# Tuning an antibody against UlaD, swap by swap

The target is UlaD, the 3-keto-L-gulonate-6-phosphate decarboxylase of Enterobacterales. The sequence used here may represent just one domain.

Target sequence: MLQVALDNQTMSDAYATTRLIADEVDIIEVGTILCVGEGVRAVRDLKALYPDKIVLADAKIADAGKILSRMCFEANADWVTVICCADINTAKGALEVAKEFGGDLQLN

Starting antibody Fv: VH: QVQLQQPGSELVRPGASVKLSCKASGYTFTGRELHWVKQRPGQGLEWIGNIFPGLDVINYNEKFKRKATLTVDTSSNTAYMELSSLTSEDSAVYFCTVTIPRYWGQGTSVTVSS VL: DVVMTQTPLSLPVSLGDQASISCRSSQSISSSNGNSYLHWYLQKPGQSPKLLIYKASNRFSGVPDRFSGSGSGTDFTLKISRVEAEDLGVYFCSQYLHSPPTFGGGTKLEIK

Here is the predicted structure of the unmutated complex.
């Protein structure tokens, strides 16, 4: 199973990259830079374009775990990341939200 | 690639315990939930519980709460499930899975026989 | 527990036929984002289950486009447009929204 990380600043650059390699990857990671640059629309739009792919929101959540993870899962992320050094309650909060949406949490 | 390695079979006596292993590779073991599923012939699939190794969060199906104990060894990337007080009803194939429900181990066939 | 009821239990087909398998949940398995957390698996003899469809309608990577999933709320369907020999086996639906996660009883797709 192969994963691509889209560390682009804009959707147009992300689309350009994804179009070239989509057929060869199983997981599309919306990188942290793209999440900051385009917001959760990046997650929503890539999942809509590639509904058969796993879309990982690499938000690197460090705080506000419930709120930030909910924003990603409401945008149809399959997976969301929390940084490994975040407060354990931030990570547990994000995990609770992931369960509500049938999604997964990844600690990085 | 994600891999979950399980021993093929275990033969155990009634009343004993068995500790099943699931060795993970190809992903960050501490960063994702790992689940256990029971399959008996003709009974289908039953979820036993899960563990999030990096958060030490464990959830059990109430049906298995007194039967199964989930642990991990993060130094060896191995999840364990101990089944206690074995009876013939525990004879089954037990799977570990990760990133529900996408990757499955090959399963361990447990036979409880006198 | 959310009960997942599959029909039929056995589905005899000829190669090339369309096949349709139903899964009904005892309560809604949709979340607030509108997704239905219904997954389909195929298990061949001696093998572990393999994911076919997740979130009701999304084909997993490498799954042929002759497989399609549909439905929402409590009623879901898996369709195979042209059954091939490699499609034979037992199909399971599952839900992972409500604890505990639960599975349907299975549908055996077999040759007439």
């Amino acid at each position: 199973m192969l994963q691509v990380a889209l560390d682009n600043q804009t959707m147009s650059d992300a689309y350009a990259t994804t179009r070239l390699i989509a057929d060869e990857v199983d997981i599309i990671e919306v990188g942290t830079i793209l999440c900051v640059g385009e917001g959760v629309r990046a997650v929503r739009d890539l999942k809509a374009l590639y509904p058969d792919k796993i879309v990982l929101a690499d938000a690197k959540i460090a705080d506000a775990g419930k709120i930030l993870s909910r924003m990603c899962f409401e945008a149809n992320a399959d997976w969301v990341t929390v940084i490994c050094c975040a407060d354990i309650n931030t990570a547990k909060g994000a995990l609770e939200v992931a369960k509500e949406f049938g999604g997964d949490l990844q600690l990085n | 690639q994600v891999q979950l390695q399980q021993p093929g079979s275990e033969l155990v006596r009634p009343g004993a315990s068995v500790k099943l292993s699931c060795k993970a590779s190809g992903y960050t073991f501490t960063g994702r939930e790992l689940h256990w599923v029971k399959q008996r012939p003709g009974q289908g699939l039953e979820w036993i519980g899960n563990i999030f190794p990096g958060l030490d969060v464990i959830n059990y199906n109430e049906k298995f709460k007194r039967k199964a104990t989930l642990t991990v060894d993060t130094s060896s990337n191995t999840a364990y499930m101990e089944l206690s007080s074995l009876t013939s009803e525990d004879s089954a194939v037990y799977f570990c899975t990760v990133t529900i429900p996408r990757y499955w181990g090959q399963g361990t066939s447990v036979t409880v026989s006198s | 527990d959310v009960v997942m009821t599959q029909t039929p239990l056995s589905l005899p087909v000829s190669l090339g036929d369309q096949a349709s398998i139903s899964c009904r949940s005892s309560q809604s398995i949709s979340s607030s984002n509108g997704n239905s957390y219904l997954h389909w698996y195929l298990q061949k003899p001696g093998q572990s289950p393999k994911l076919l469809i997740y979130k009701a309608s999304n084909r997993f990577s490498g799954v042929p486009d002759r497989f399609s999933g549909s439905g929402s709320g409590t009623d879901f369907t898996l369709k195979i447009s042209r059954v091939e020999a490699e499609d034979l086996g037992v199909y399971f639906c599952s839900q992972y929204l409500h604890s505990p996660p639960t599975f349907g009883g299975g549908t055996k797709l077999e040759i007439k």

The site includes a helical stretch from Ile88 to Phe101, strands carrying Ile54, Trp79 and Asp104 to Leu107, and loop residues such as Met1, Asp26 and Asp78.

Antibody residues are marked heavy-chain or light-chain, and unmarked residues belong to the target. Numbering runs sequentially along each chain. Every structure and effect here comes from a computer's prediction of the interface, not from measurement.

## 1. Heavy-chain L55I+T99I+I100Q

Initially, heavy-chain Leu55 rests against Ala91 and Leu107, heavy-chain Thr99 meets Trp79, and heavy-chain Ile100 grazes Asp104. What's this trio of swaps likely to do to binding?

Result: Likely enhance it. This mutant becomes the running best.

Heavy-chain Ile55 lies along the helix at Ile88, Ala91 and Lys92, heavy-chain Ile99 stays on Trp79, and heavy-chain Gln100 hydrogen-bonds to Asp104. Better hydrophobic fit and a polar partner for the aspartate could both help, but no swap can be credited alone.

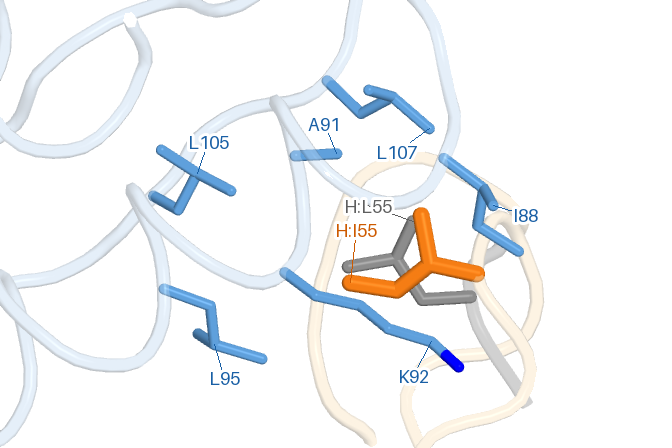
Heavy-chain L55I near Ile88, Ala91, Lys92 and Leu107, with the old side chain gray, the new one orange and target residues blue. Throughout, dashed lines are the polar contacts of just the one model drawn; the discussion ignores those that don't recur across predictions.

## 2. Light-chain Y37S

Light-chain Tyr37 leans on Gly102. Is shrinking it to serine bad news for binding?

Result: No, the prediction is good news, and the swap is kept.

The serine hardly reaches Gly102, but light-chain Ser31 now meets Phe101 and light-chain Asn33 hydrogen-bonds to the Phe73 backbone. Removing the bulky ring may let this antibody loop settle closer.

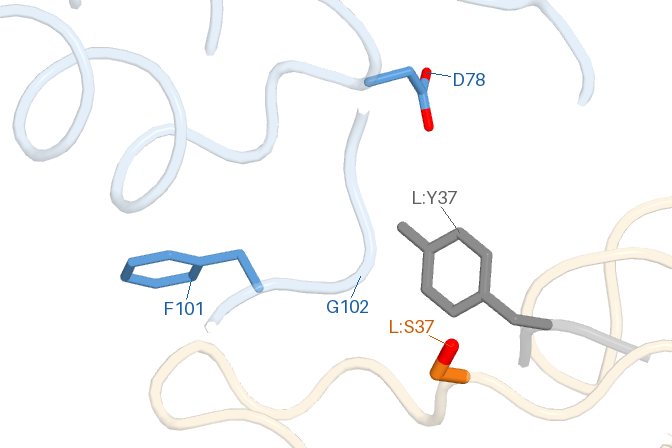
Light-chain Y37S beside Asp78, Phe101 and Gly102.

## 3. Heavy-chain R32F+G54E with light-chain S32K

Heavy-chain Arg32 lies against Trp79 and hydrogen-bonds to Gln106. Heavy-chain Gly54 skims Leu107, while light-chain Ser32 brushes Glu100 and Phe101. Is this mutant a stronger binder than the running best?

Result: No, it is predicted to be far weaker and is dropped.

Heavy-chain Phe32 loses both Trp79 and the hydrogen bond, and heavy-chain Glu54 puts a charge against hydrophobic Leu107. Light-chain Lys32 gains a salt bridge to Glu100 but sits near positively charged Arg70. Any of the three could be costly.

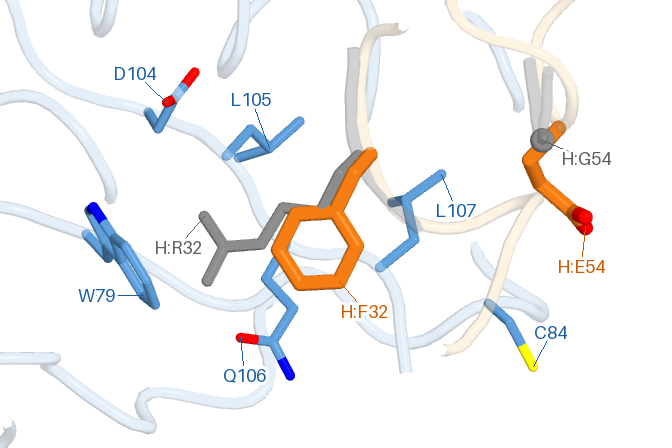
Heavy-chain R32F+G54E with Trp79, Gln106 and Leu107.

## 4. Heavy-chain R32Y+I55L+Q100I

Heavy-chain Arg32 engages Trp79 and Gln106, heavy-chain Ile55 sits on the helix, and heavy-chain Gln100 touches Asp104. What's a tyrosine at the first position, plus reverting the other two, likely to do to binding?

Result: Likely diminish it. The running best stands.

Heavy-chain Tyr32 hydrogen-bonds to Gln106 but leaves Trp79. Heavy-chain Leu55 trades Ile88 and Lys92 for Leu107, and heavy-chain Ile100 moves from Asp104 to Trp79. The lost contacts may outweigh their replacements, though the blame cannot be divided.

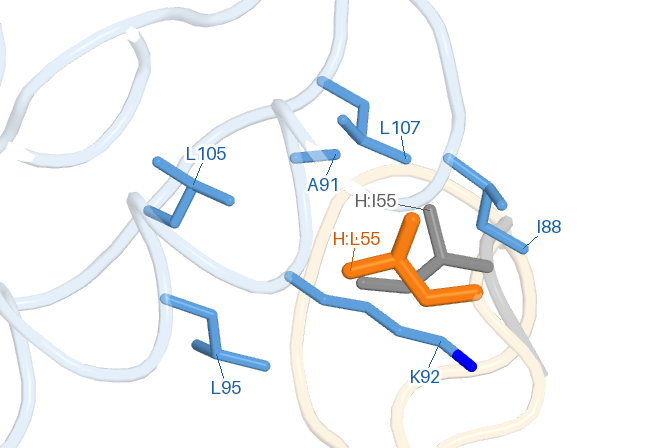
Heavy-chain I55L among Ile88, Ala91, Lys92 and Leu107.

## 5. Light-chain S61Y

Light-chain Ser61 hydrogen-bonds to Asp26. Would tyrosine here be bad news for binding?

Result: No, neither good nor bad in the prediction, so serine stays.

The tyrosine touches Asp26 without the hydrogen bond, suggesting that this bond contributes little.

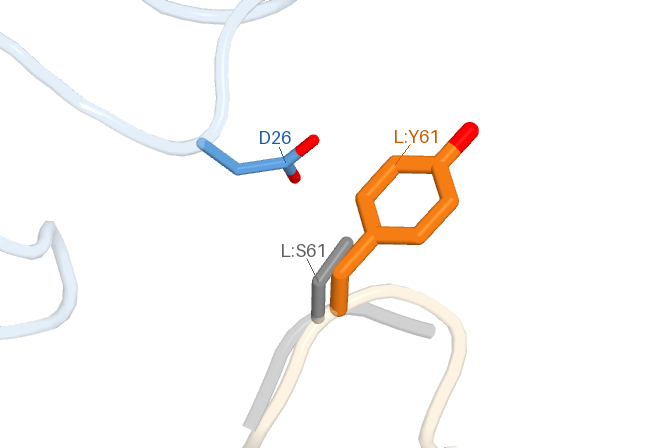
Light-chain S61Y next to Asp26.

## 6. Heavy-chain Q100R with light-chain N33H+N58M

Heavy-chain Gln100 contacts Asp104. Light-chain Asn33 touches Phe101 and hydrogen-bonds to Asn76 and the Phe73 backbone, while light-chain Asn58 grazes Pro51 and Asp52. Does this mutant bind more strongly than the running best?

Result: No, its computed binding is weaker, and it is set aside.

Heavy-chain Arg100 forms a salt bridge with Asp104, light-chain His33 shifts its backbone bond to Glu74, and light-chain Met58 meets Asp52. Light-chain Tyr54 loses its bond to the Lys53 backbone. These mixed changes do not clearly explain the decline.

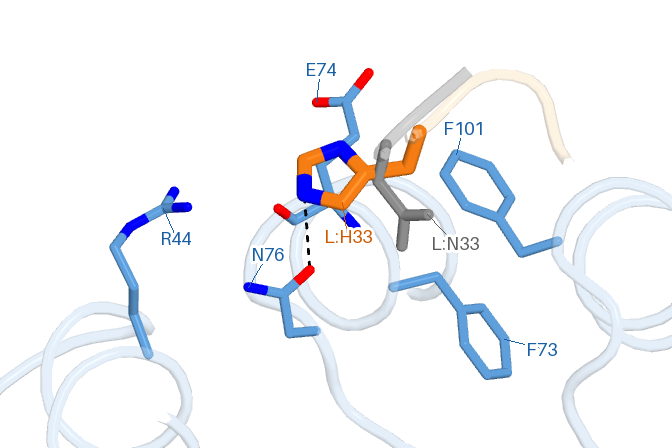
Light-chain N33H with Phe73, Glu74, Asn76 and Phe101.

## 7. Heavy-chain I55E+R102K with light-chain L97F

Heavy-chain Ile55 rests on Ile88, Ala91 and Lys92, and heavy-chain Arg102 on Ile54. Light-chain Leu97 only skims the stretch from Lys99 to Gly102. What's this combination likely to do to binding?

Result: Likely diminish it greatly. None of the swaps is kept.

The antibody cannot be placed reliably, so its new contacts are unknown. Putting glutamate on a largely hydrophobic patch is one plausible cause, since a charge is expensive to remove from water.

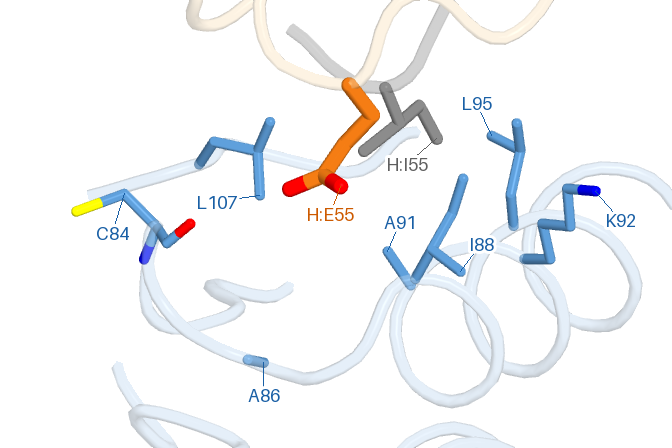
Heavy-chain I55E with Ile88, Ala91, Lys92 and Leu107.

## 8. Heavy-chain P101F

Heavy-chain Pro101 makes no lasting contact with the target. Is replacing it with phenylalanine bad news for binding?

Result: No, it's predicted to be good news, and the swap joins the running best.

The phenylalanine has no consistent target partner either, but its neighbors shift. Heavy-chain Gln100 gains hydrogen bonds to Trp79 and the Gly103 backbone, and heavy-chain Arg102 moves from Ile54 to Met1. Proline restricts the backbone, so replacing it may let the loop take a more suitable shape.

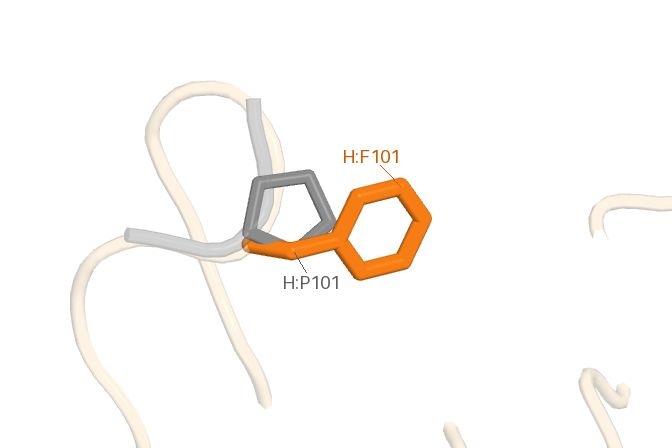
Heavy-chain P101F, with no target residue close enough to draw.

## 9. Light-chain K55R

Light-chain Lys55 forms a salt bridge with Asp78. Is the arginine mutant a stronger binder than the running best?

Result: No, the two are predicted to be equivalent. Lysine stays.

Arginine preserves the bridge, although it also approaches positively charged Lys47. Either basic side chain seems to serve.

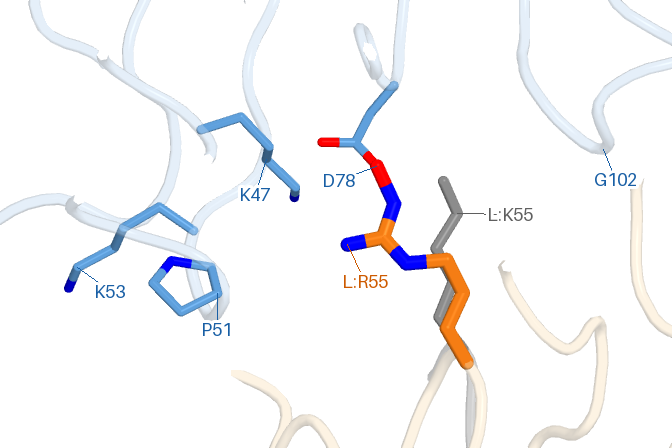
Light-chain K55R near Lys47 and Asp78.

## 10. Heavy-chain I55P

Heavy-chain Ile55 now nestles among Ile88, Ala91 and Leu107. What's proline likely to do to binding?

Result: Likely diminish it, so isoleucine remains.

Proline retains Ile88 and Leu107 but misses Ala91, and heavy-chain Arg102 lets go of Met1. The compact ring probably fills the patch less well and may also constrain the loop.

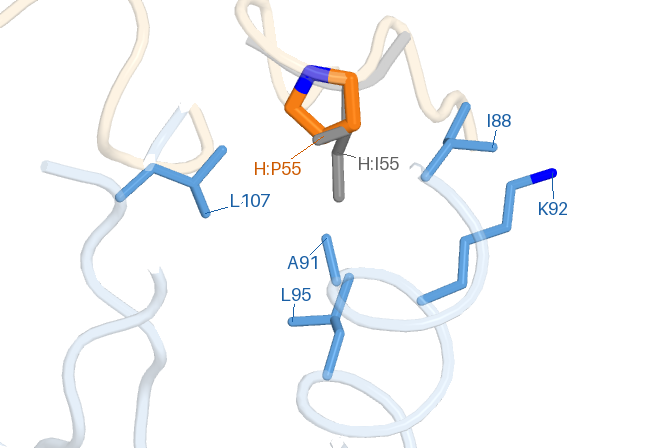
Heavy-chain I55P against Ile88, Ala91 and Leu107.

## 11. Heavy-chain R102G

Heavy-chain Arg102 lies against Met1. Is removing its side chain bad news for binding?

Result: Yes, the prediction is bad news, and arginine is retained.

Glycine has no stable target contact, and new hydrogen bonds from light-chain Tyr54 and light-chain Ser61 apparently fail to compensate. Lost packing or a floppier loop could account for the cost.

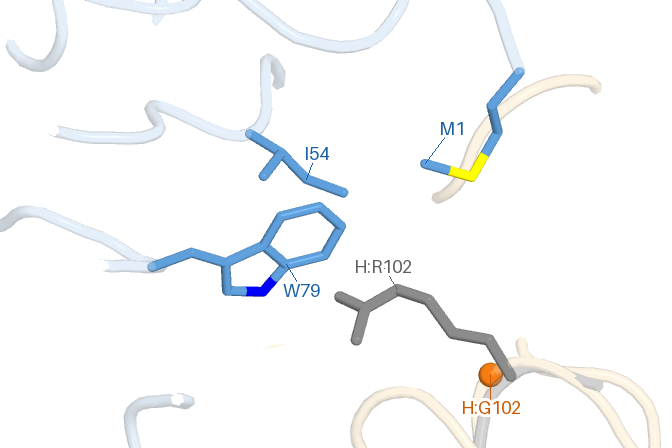
Heavy-chain R102G with Met1, Ile54 and Trp79.

## 12. Heavy-chain T30M with light-chain F60I+S61H

Heavy-chain Thr30 brushes Leu107, light-chain Phe60 rests on Met1, and light-chain Ser61 now scarcely reaches Asp26. Does this mutant bind more strongly than the running best?

Result: No, modelled binding is about equal, and the swaps are left behind.

Heavy-chain Met30 remains marginal. Light-chain Ile60 loses Met1, while light-chain His61 settles against Asp26 and hydrogen bonds appear elsewhere. Gains may cancel losses, or these positions may simply matter little.

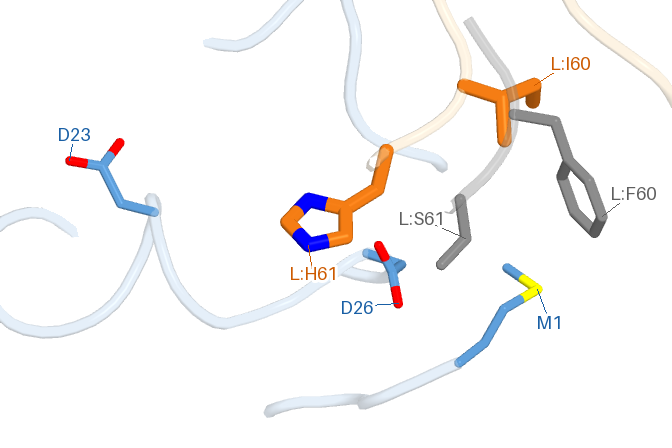
Light-chain F60I+S61H near Met1, Asp23 and Asp26.

## 13. Heavy-chain F52I

Heavy-chain Phe52 sits against Leu95, Leu105 and Leu107. What's isoleucine likely to do to binding?

Result: Likely diminish it sharply. Phenylalanine stays.

Isoleucine manages only a glancing contact with Leu95. The backbone hydrogen bond between heavy-chain Gly31 and Leu107 also disappears, and heavy-chain Ile55 leaves Ala91. Being hydrophobic is apparently not enough: the broad ring seems to span the leucines and hold nearby contacts in place.

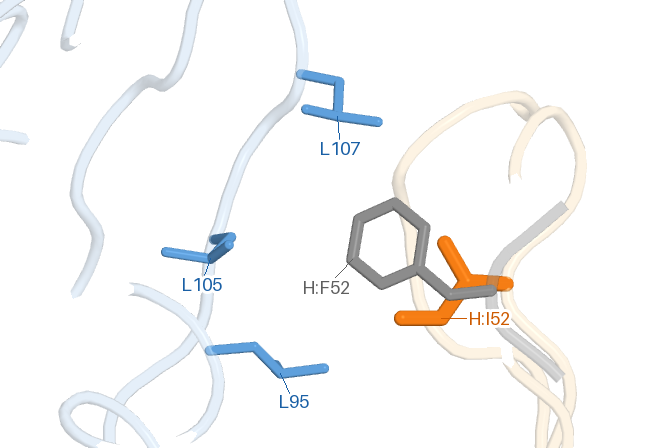
Heavy-chain F52I facing Leu95, Leu105 and Leu107.

## 14. Light-chain N58L

Light-chain Asn58 lightly touches Pro51 and Asp52. Would leucine be bad news for binding?

Result: No, it is expected to be neither good nor bad. Asparagine remains.

Leucine leans on Asp52, while light-chain Tyr54 loses its hydrogen bond to that residue's backbone. This looks like an even trade at the rim.

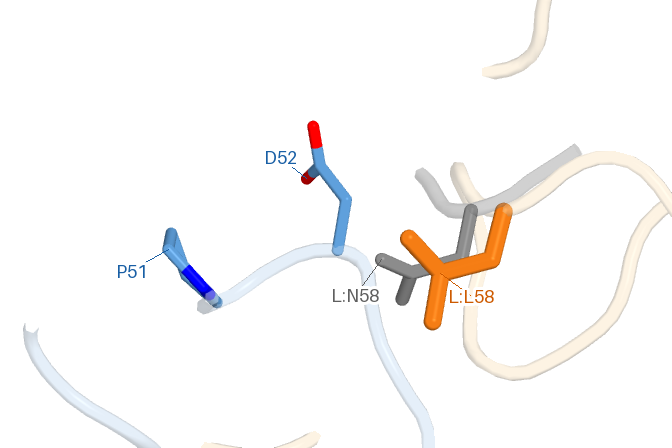
Light-chain N58L beside Pro51 and Asp52.

## 15. Heavy-chain F52S+I99R with light-chain S31R

Heavy-chain Phe52 covers the leucine cluster, heavy-chain Ile99 contacts Trp79, and light-chain Ser31 touches Phe101 and hydrogen-bonds to its backbone. Is this mutant a stronger binder than the running best?

Result: No, it is predicted to be far weaker and is discarded.

No dependable arrangement of the complex emerges. Losing the aromatic ring is a likely contributor, given mutant 13, though either bulky, charged arginine could add to the damage.

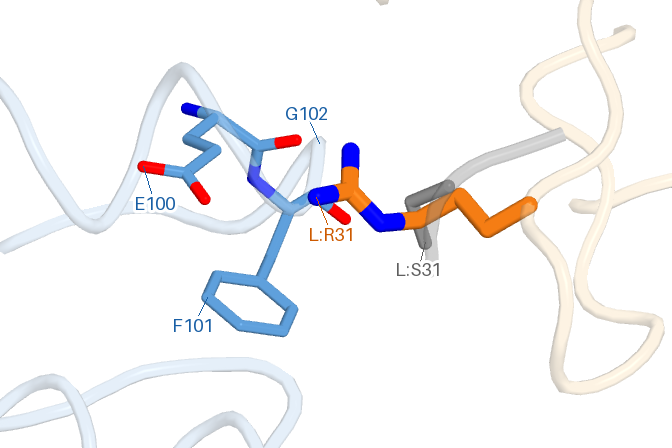
Light-chain S31R, laid onto the earlier design's pose, with Glu100, Phe101 and Gly102.

## 16. Light-chain S37V

Light-chain Ser37 just reaches Gly102. What's valine likely to do to binding?

Result: Likely nothing, so serine is kept.

Valine makes fuller contact with Gly102 to no evident benefit. Together with mutant 2, this suggests that small size matters more here than serine's hydroxyl.

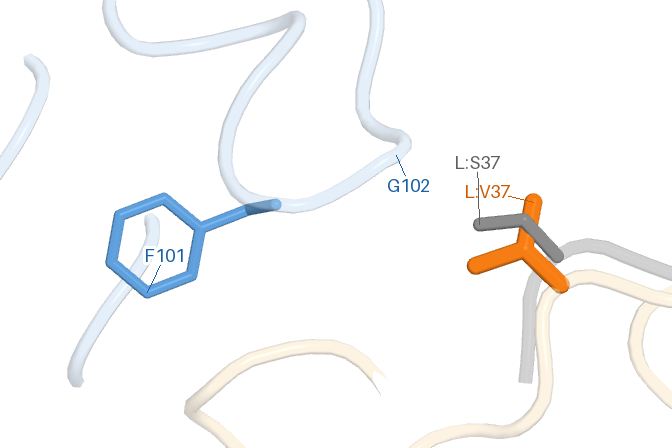
Light-chain S37V next to Phe101 and Gly102.

## The overall best design

The best design is mutant 8, carrying heavy-chain L55I+T99I+I100Q+P101F and light-chain Y37S. Its predicted binding is far better than that of the starting antibody, and its interface is modelled with confidence.

Final sequence: VH: QVQLQQPGSELVRPGASVKLSCKASGYTFTGRELHWVKQRPGQGLEWIGNIFPGIDVINYNEKFKRKATLTVDTSSNTAYMELSSLTSEDSAVYFCTVIQFRYWGQGTSVTVSS VL: DVVMTQTPLSLPVSLGDQASISCRSSQSISSSNGNSSLHWYLQKPGQSPKLLIYKASNRFSGVPDRFSGSGSGTDFTLKISRVEAEDLGVYFCSQYLHSPPTFGGGTKLEIK

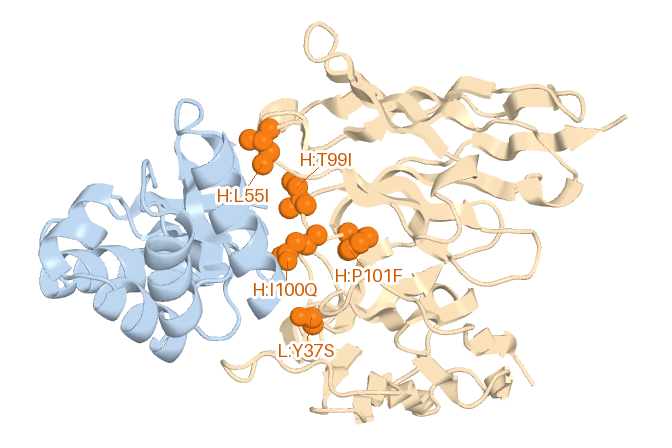
The whole final complex, with the target pale blue, the antibody pale orange and side chains that differ from the start as orange spheres.

## What this target wants from a binder

The predictions favor a well-filled hydrophobic patch: an aromatic ring at heavy-chain 52 across Leu95, Leu105 and Leu107, and isoleucine at heavy-chain 55 against Ile88 and Ala91. Around Trp79, Asp104 and Gln106, they favor arginine at heavy-chain 32, isoleucine at heavy-chain 99 and glutamine at heavy-chain 100, although these positions are only tested in combinations.

Loop fit also appears to count. Phenylalanine is preferred to proline at heavy-chain 101, arginine to glycine at heavy-chain 102, and a small residue to tyrosine at light-chain 37. Light-chain 55 can meet Asp78 with lysine or arginine, while light-chain 58 and 61 tolerate the swaps tried.

The predictions argue against shrinking heavy-chain 52, placing proline or, less certainly, a negative charge at heavy-chain 55, and stripping the side chain from heavy-chain 102. They also caution against trusting a new salt bridge alone, since mutants 3 and 6 gain one and still lose predicted binding.